The starting design was a helical minibinder of 94 residues, modelled against a bacterial protein with a carboxymuconolactone decarboxylase-like domain. The structures and effects on binding described here came from computer prediction and were not measured.

Target: MVPRKTRANPVHALKLPDQRRLDPAIKALFAKFKEKIGFVPNVFRSYTLRPSRLEHFRQYNNELMLGDSGLTRLEREMIAVVVSSVNHCHYCLVAHGAAVRVLSGDARLGDQLAANYRAAELPKRQRAMLDFTWKLSETPAAIEESDRAVLRRAGFSDEDIFDIAEVTGFYNASNRLASAVDARPNAEYFDMGR

Starting design: SPEFRRILRKIEEGIRRVKESGGAEPEYEALVAVQAEFMRYRRRVGAAAARDVDEAGRAFNELMTDEELSRAARAARRRDKRLLKSFAIIVGIR

Co-folded model of the target and the binder:
Amino acid sequence: MVPRKTRANPVHALKLPDQRRLDPAIKALFAKFKEKIGFVPNVFRSYTLRPSRLEHFRQYNNELMLGDSGLTRLEREMIAVVVSSVNHCHYCLVAHGAAVRVLSGDARLGDQLAANYRAAELPKRQRAMLDFTWKLSETPAAIEESDRAVLRRAGFSDEDIFDIAEVTGFYNASNRLASAVDARPNAEYFDMGR
Amino acid sequence: SPEFRRILRKIEEGIRRVKESGGAEPEYEALVAVQAEFMRYRRRVGAAAARDVDEAGRAFNELMTDEELSRAARAARRRDKRLLKSFAIIVGIR
Repeated sequence: MVPRKTRANPVHALKLPDQRRLDPAIKALFAKFKEKIGFVPNVFRSYTLRPSRLEHFRQYNNELMLGDSGLTRLEREMIAVVVSSVNHCHYCLVAHGAAVRVLSGDARLGDQLAANYRAAELPKRQRAMLDFTWKLSETPAAIEESDRAVLRRAGFSDEDIFDIAEVTGFYNASNRLASAVDARPNAEYFDMGR
Repeated sequence: SPEFRRILRKIEEGIRRVKESGGAEPEYEALVAVQAEFMRYRRRVGAAAARDVDEAGRAFNELMTDEELSRAARAARRRDKRLLKSFAIIVGIR
């Protein structure tokens, strides 16, 4: 009988450094999150194992998900949920499902995408986007010009196709890290947008 | 949409009043009340408001300093903890 995992901390399965001895800049960032959203996302606590990478991850994630794009922020979060459903990433499904619920104002949409995006009633443009996301996540080597052509016919520019692909790739990497360390979603995410 | 345009103008005016008052607490409370109105609009309209949500978030980020956003977040928390989390996501505070 394999013993059940016992968690030593609420963040993930790896031992975290002494949180009282974190660099002042990281403590200030965590205080900012507590003030602005009421908790510190566990993904940032996870990165205290590699503090210099925490800031790079945050800045890149912010630019990718919040910066200018032909995709709305809702659409980019929908990509994150669908990637996470391919990879069965619990942390990412919960966190990005919450973002979809808040950004869309539709609690059912977040849950539908997490379970099976094909069951959601979506505009053809968004369905084409998520079909590409799914295929790129499952079988990246099988992507070919006909897949890009479908996106162009749905009205996506080459810049948009690049953004779809980049968000998809980013969350495939994030999902793998989260699963590898058994990352746990913050309890606060479960009630967001309900 | 004319409804969203009206709400966006209220957001922009609320931000202006916060600045003109030197950050007076009643002006933050008024701004949070406008944010709550926006959240009700978004819940009613749903995913069709996705670009409106992006535009509202952009207005907050472009027009407010990080300190002002923190003050608004505290006011939102005092009003309703659900509003705090929704505010953070719509603004894009990470």

The binder's third helix lay along target T72 to L74, with its D54 forming a salt bridge to target R73. The fourth helix faced target E35 and K36, pairing them with R74 and D66. The fifth laid L84 and A88 against target I37 and set I89 among target A99, V102, L103 and M192. Each mutant was compared with the best design up to that point, the template.

The first mutation, D to N at position 54, gave a large predicted loss. The aspartate had packed against target T72 and R73, engaging both the backbone and the charge of the arginine, whereas the mutant could not be placed reliably. Asparagine is nearly the same shape but neutral, which suggested that the charge mattered.

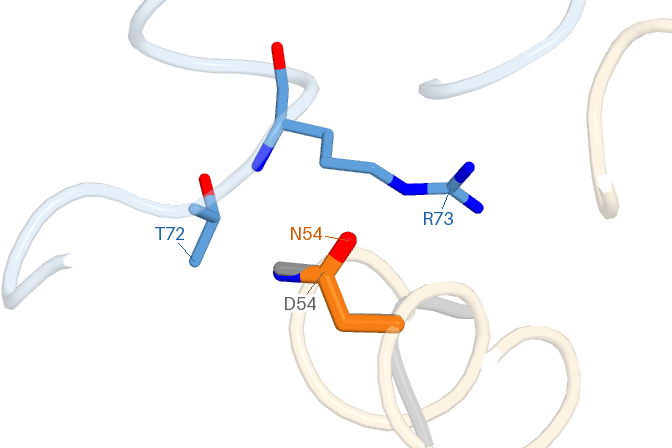
D to N at position 54, laid onto the template's pose by target T72 and R73, with the old side chain gray, the new one orange and target residues blue. Only one of the repeated predictions is pictured each time, with dashes for its possible hydrogen bonds; a bond that most other predictions lack is treated as absent in the text.

With G to H at position 46, predicted affinity was much lower. This loop glycine had only grazed target S104, and the histidine mutant had no dependable binding mode. Glycine allows backbone angles that other residues resist, so the turn into the third helix may have suffered.

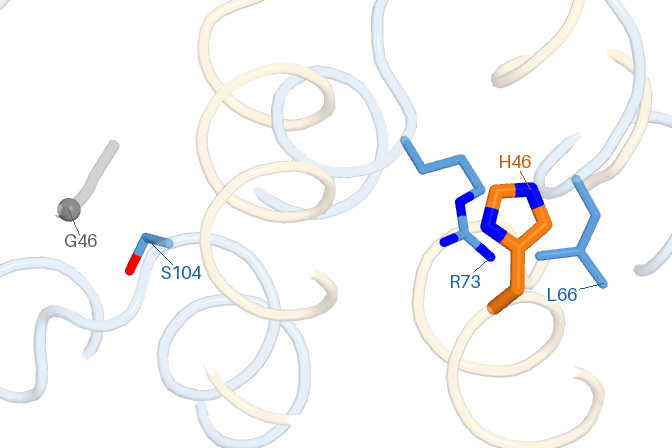
G to H at position 46, overlaid on the template's pose with target L66, R73 and S104.

Changing I to L at position 89 made a poorer predicted binder. Leucine kept the backbone hydrogen bond to target R73 and the packing on V102 and M192, but traded A99 and L103 for I37. Binder S70 also came away from target E35. The side chains are equally large and greasy, so shape was the likely difference.

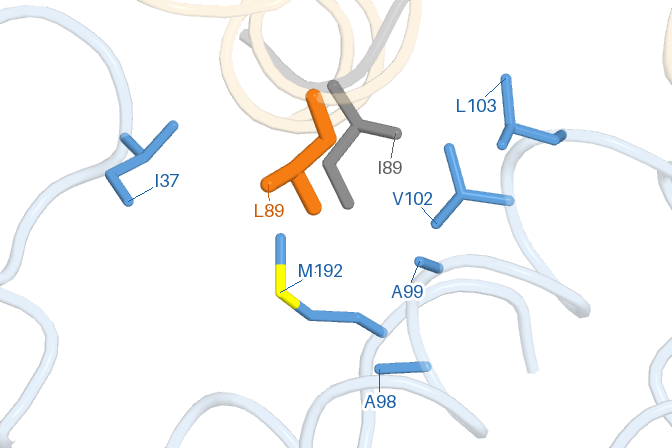
I to L at position 89 among target I37, A98, A99, V102, L103 and M192.

The mutant with D to S at position 66 ranked far lower, and its placement was uncertain. The aspartate had formed a salt bridge with target K36. A short, neutral serine cannot replace that pairing, which probably helped hold the fourth helix down.

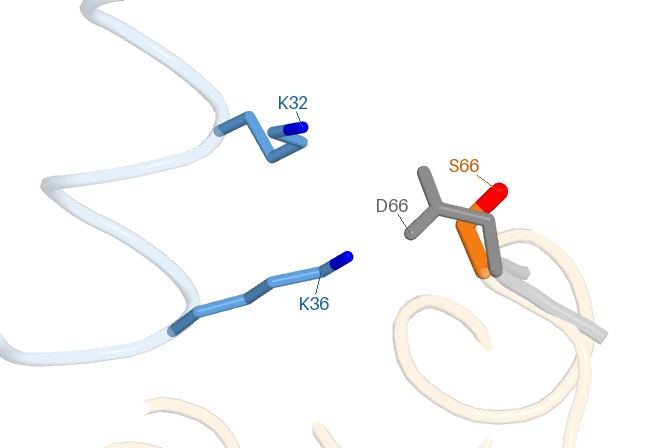
D to S at position 66, set on the template's pose near target K32 and K36.

V to A at position 91 brought a predicted loss. The valine had scarcely brushed target R73, yet the mutant had no trustworthy pose. The contacts did not explain this, though a smaller side chain might have loosened the binder's own packing.

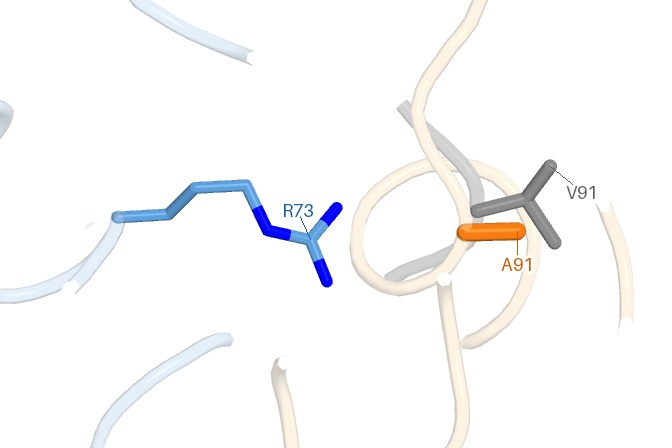
V to A at position 91 beside target R73.

Predicted affinity fell steeply with R to L at position 43. This arginine in the second helix had made only glancing contact with target G105, and the leucine mutant could not be positioned with confidence. So marginal a contact offered no clear explanation.

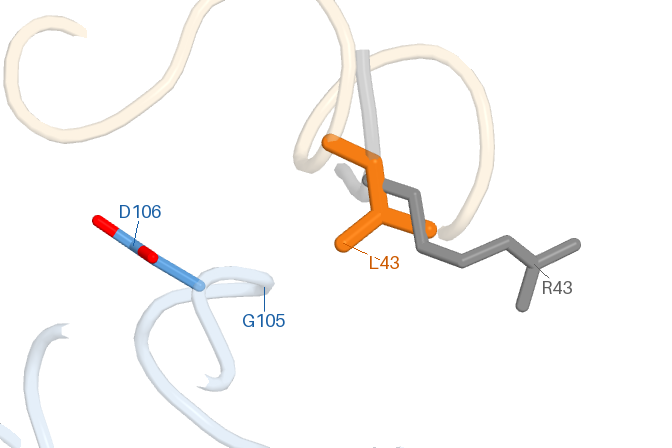
R to L at position 43, superimposed on the template's pose near target G105 and D106.

L to Q at position 84 produced a large predicted gain. The leucine had packed against target K36 and I37, and glutamine kept that packing while adding a hydrogen bond to the backbone of target E35. The site seemed to suit a side chain with a nonpolar stem and a polar tip. This mutant became the template.

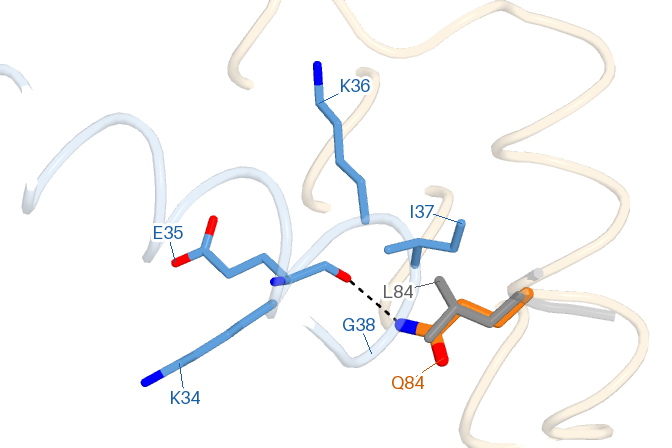
L to Q at position 84 alongside target K34, E35, K36, I37 and G38.

P to A at position 26 made a much poorer predicted binder, with no reliable placement. The proline, in the second helix, had no lasting contact with the target. Any effect was presumably indirect, perhaps through the way proline constrains the start of a helix.

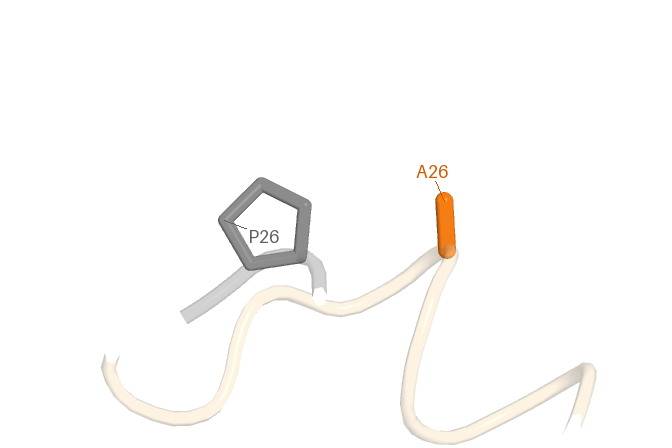
P to A at position 26, laid onto the template's pose, with no target residue near enough to draw.

A large predicted loss followed I to R at position 90. The isoleucine had hydrogen bonded to target R73 through its backbone, while the mutant found no convincing pose. Arginine could have made that bond in principle, but it may have disturbed local packing or been repelled by the target's own arginine.

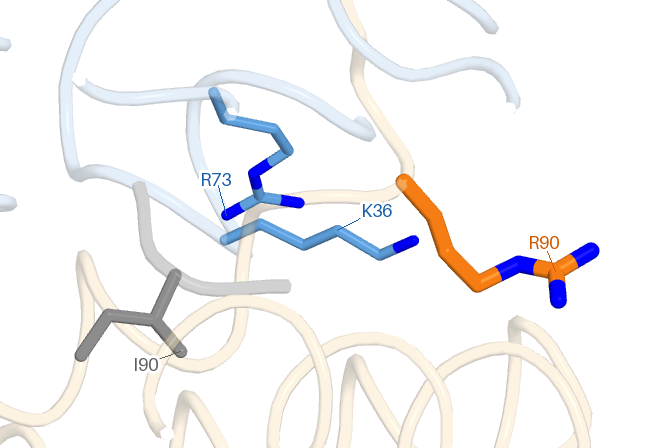
I to R at position 90, overlaid on the template's pose with target K36 and R73.

Replacing A with R at position 88 also ranked far lower, leaving the binding mode unresolved. The alanine had rested directly on target I37. A long, charged side chain was probably hard to accommodate against that hydrophobic residue, with target K36 next door.

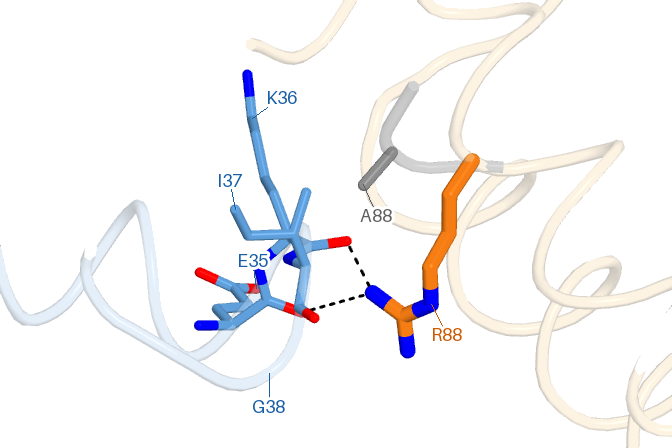
A to R at position 88 facing target E35, K36, I37 and G38.

With D to T at position 54, predicted affinity was again much lower. In place of the aspartate's well-defined hold on target T72 and R73, there was no credible pose. Threonine, like asparagine, can hydrogen bond but carries no charge, which strengthened the case for the salt bridge.

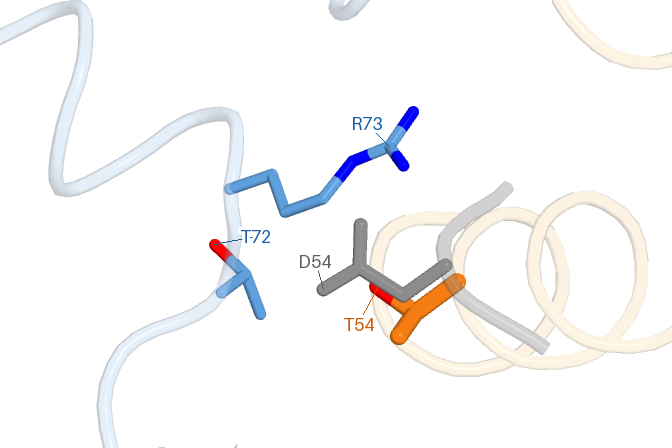
D to T at position 54, set on the template's pose beside target T72 and R73.

K to Q at position 85 made a far better predicted binder. In the template, the lysine lay against target I37, F39, E188 and M192, and glutamine kept only I37 and M192. Added contact was therefore not the explanation. A neutral side chain may simply have been easier to shelter on this largely hydrophobic patch, even with E188 nearby. The mutation was carried forward together with Q84.

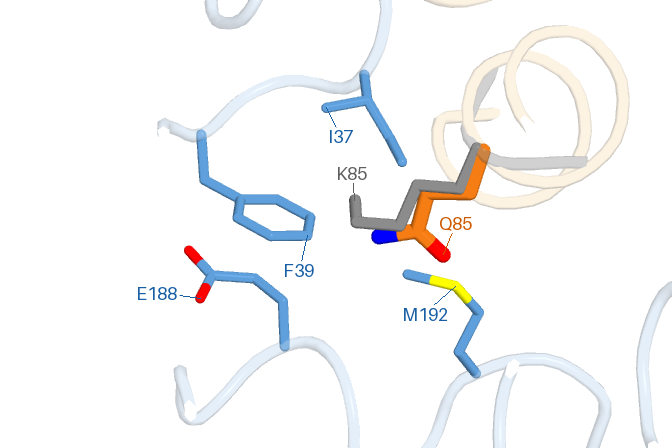
K to Q at position 85 with target I37, F39, E188 and M192.

Going on from Q to W at position 85 left predicted affinity about the same. Tryptophan retained target I37 and M192, reached E188 and D191, and hydrogen bonded to the I37 backbone. Meanwhile, binder I89 lost target M192, and binder R42 switched its hydrogen bonding from the backbone of target V102 to that of L103 and S104. The position evidently had room for a large neutral residue, but the broader contact brought no net benefit, and glutamine stayed.

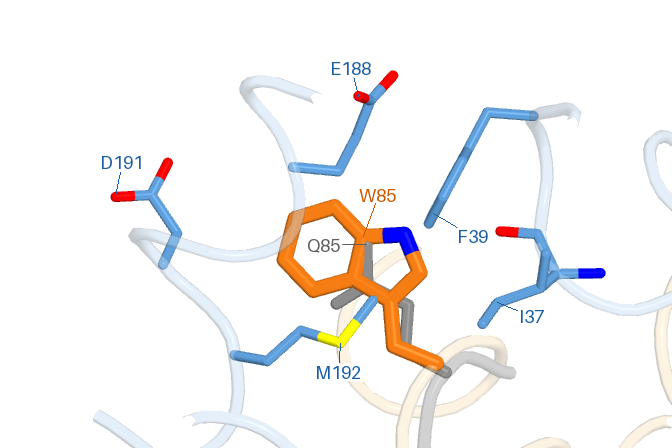
Q to W at position 85 among target I37, F39, E188, D191 and M192.

The mutant with I to L at position 90 ranked lower. Its backbone still bonded to target R73, but the main-chain hydrogen bond between binder A47 and target S104 disappeared. Since both leucine and arginine fell short here, isoleucine's particular shape may have helped keep the binder's helices in register.

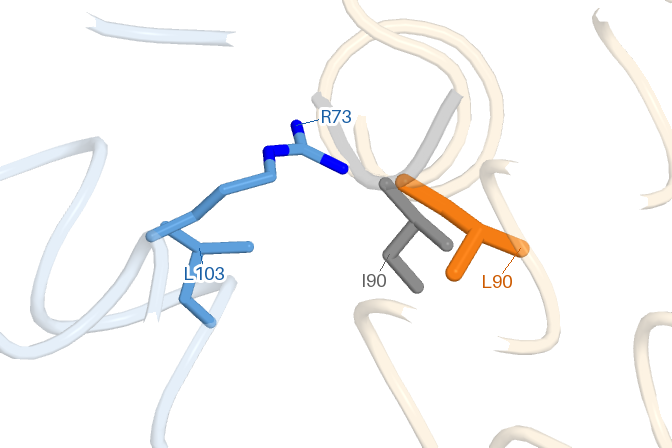
I to L at position 90 near target R73 and L103.

R to V at position 42 yielded a predicted gain. The arginine had hydrogen bonded to the backbone of target V102 and packed on G105, whereas valine only skimmed the stretch from V102 to G105. The contacts did not account for the improvement, although holding a flexible, charged side chain there may have cost more than its bond returned. V42 joined Q84 and Q85 in the template.

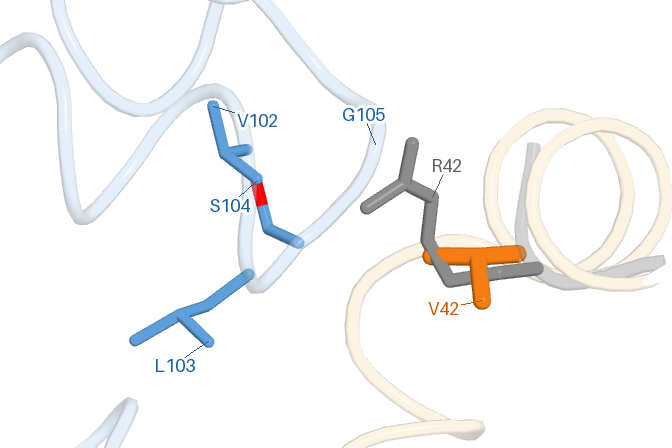
R to V at position 42 next to target V102, L103, S104 and G105.

I to M at position 89 made no appreciable difference to predicted affinity. Methionine preserved the backbone bond to target R73 and the packing on V102 and M192, and it touched A99 where the template's isoleucine touched L103. Its flexible chain perhaps adapted to the pocket better than leucine had. The template kept isoleucine.

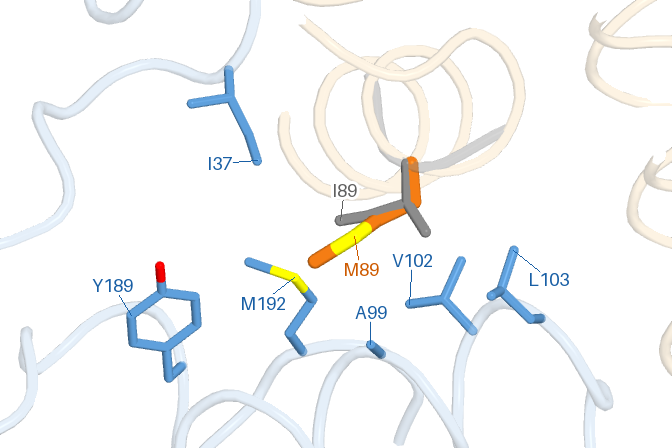
I to M at position 89 surrounded by target I37, A99, V102, L103, Y189 and M192.

Reversing a charge, R to E at position 51, ranked about level with the template. The arginine had packed on target T72, close to the like charge of target R125. Glutamate removed that apparent repulsion but hardly reached T72, while binder D66, through its backbone, and S70 gained hydrogen bonds to target K36. These changes may have offset one another, and the mutation was not kept.

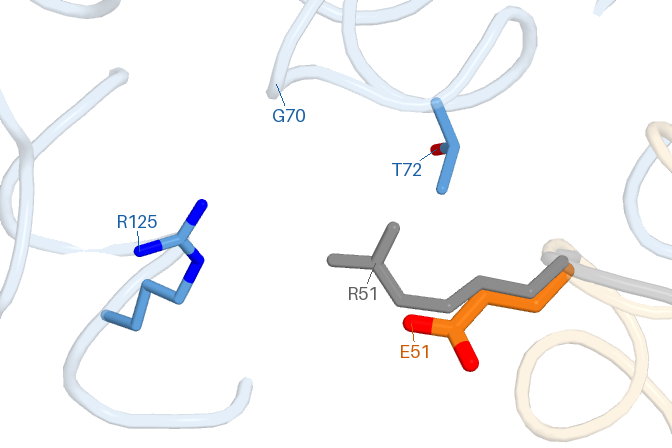
R to E at position 51 with target G70, T72 and R125.

D to A at position 54 resulted in a predicted loss. Alanine made no persistent target contact, giving up the packing, hydrogen bond and salt bridge around target T72 and R73. Binder A50 also left target T72, and binder I89 left target M192. Why this was milder than asparagine or threonine was unclear, but all three lacked the negative charge and all ranked below aspartate.

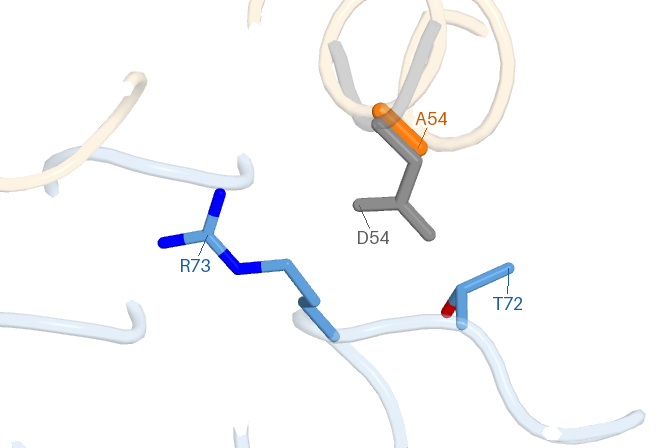
D to A at position 54 opposite target T72 and R73.

The best design overall combined L to Q at position 84, K to Q at position 85 and R to V at position 42. It was a far better predicted binder than the starting design, and its interface was modelled with confidence.

Final design: SPEFRRILRKIEEGIRRVKESGGAEPEYEALVAVQAEFMRYVRRVGAAAARDVDEAGRAFNELMTDEELSRAARAARRRDKRLQQSFAIIVGIR

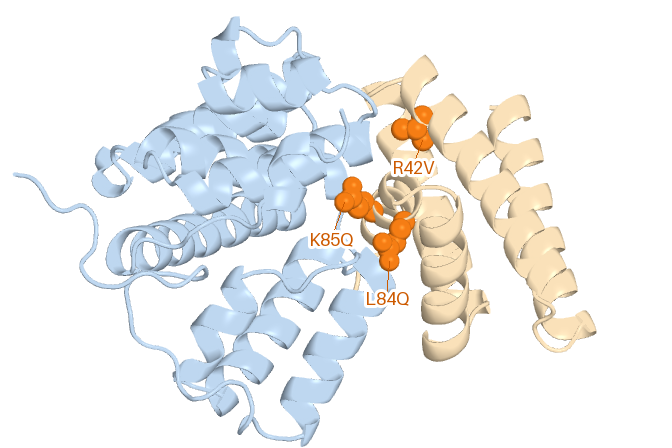
The whole final complex, with the target pale blue, the binder pale orange and the side chains that differ from the start as orange spheres.

The predictions favored a binder that met this target's basic residues with aspartates, at position 54 against target R73 and at position 66 against target K36. Target R73 also bonded to the backbone of binder residues 89 and 90. Position 89 needed a well-fitting hydrophobic side chain, isoleucine or methionine, against target V102 and M192, while position 90 did best with isoleucine. Around target I37, the preference was for a small alanine at 88, a glutamine at 84 that could reach the target E35 backbone, and a neutral residue at 85. Valine was preferred to arginine at 42. The binder's R74 salt bridge to target E35 and its A47 backbone bond to target S104 persisted, though neither position was mutated.

The changes to avoid, by these predictions, were neutralizing either aspartate, putting a positive charge at 85, 88 or 90, and treating leucine as interchangeable with isoleucine. Binder P26, R43, G46 and V91 were also best left alone, since the substitution tried at each lowered predicted affinity despite little or no contact with the target.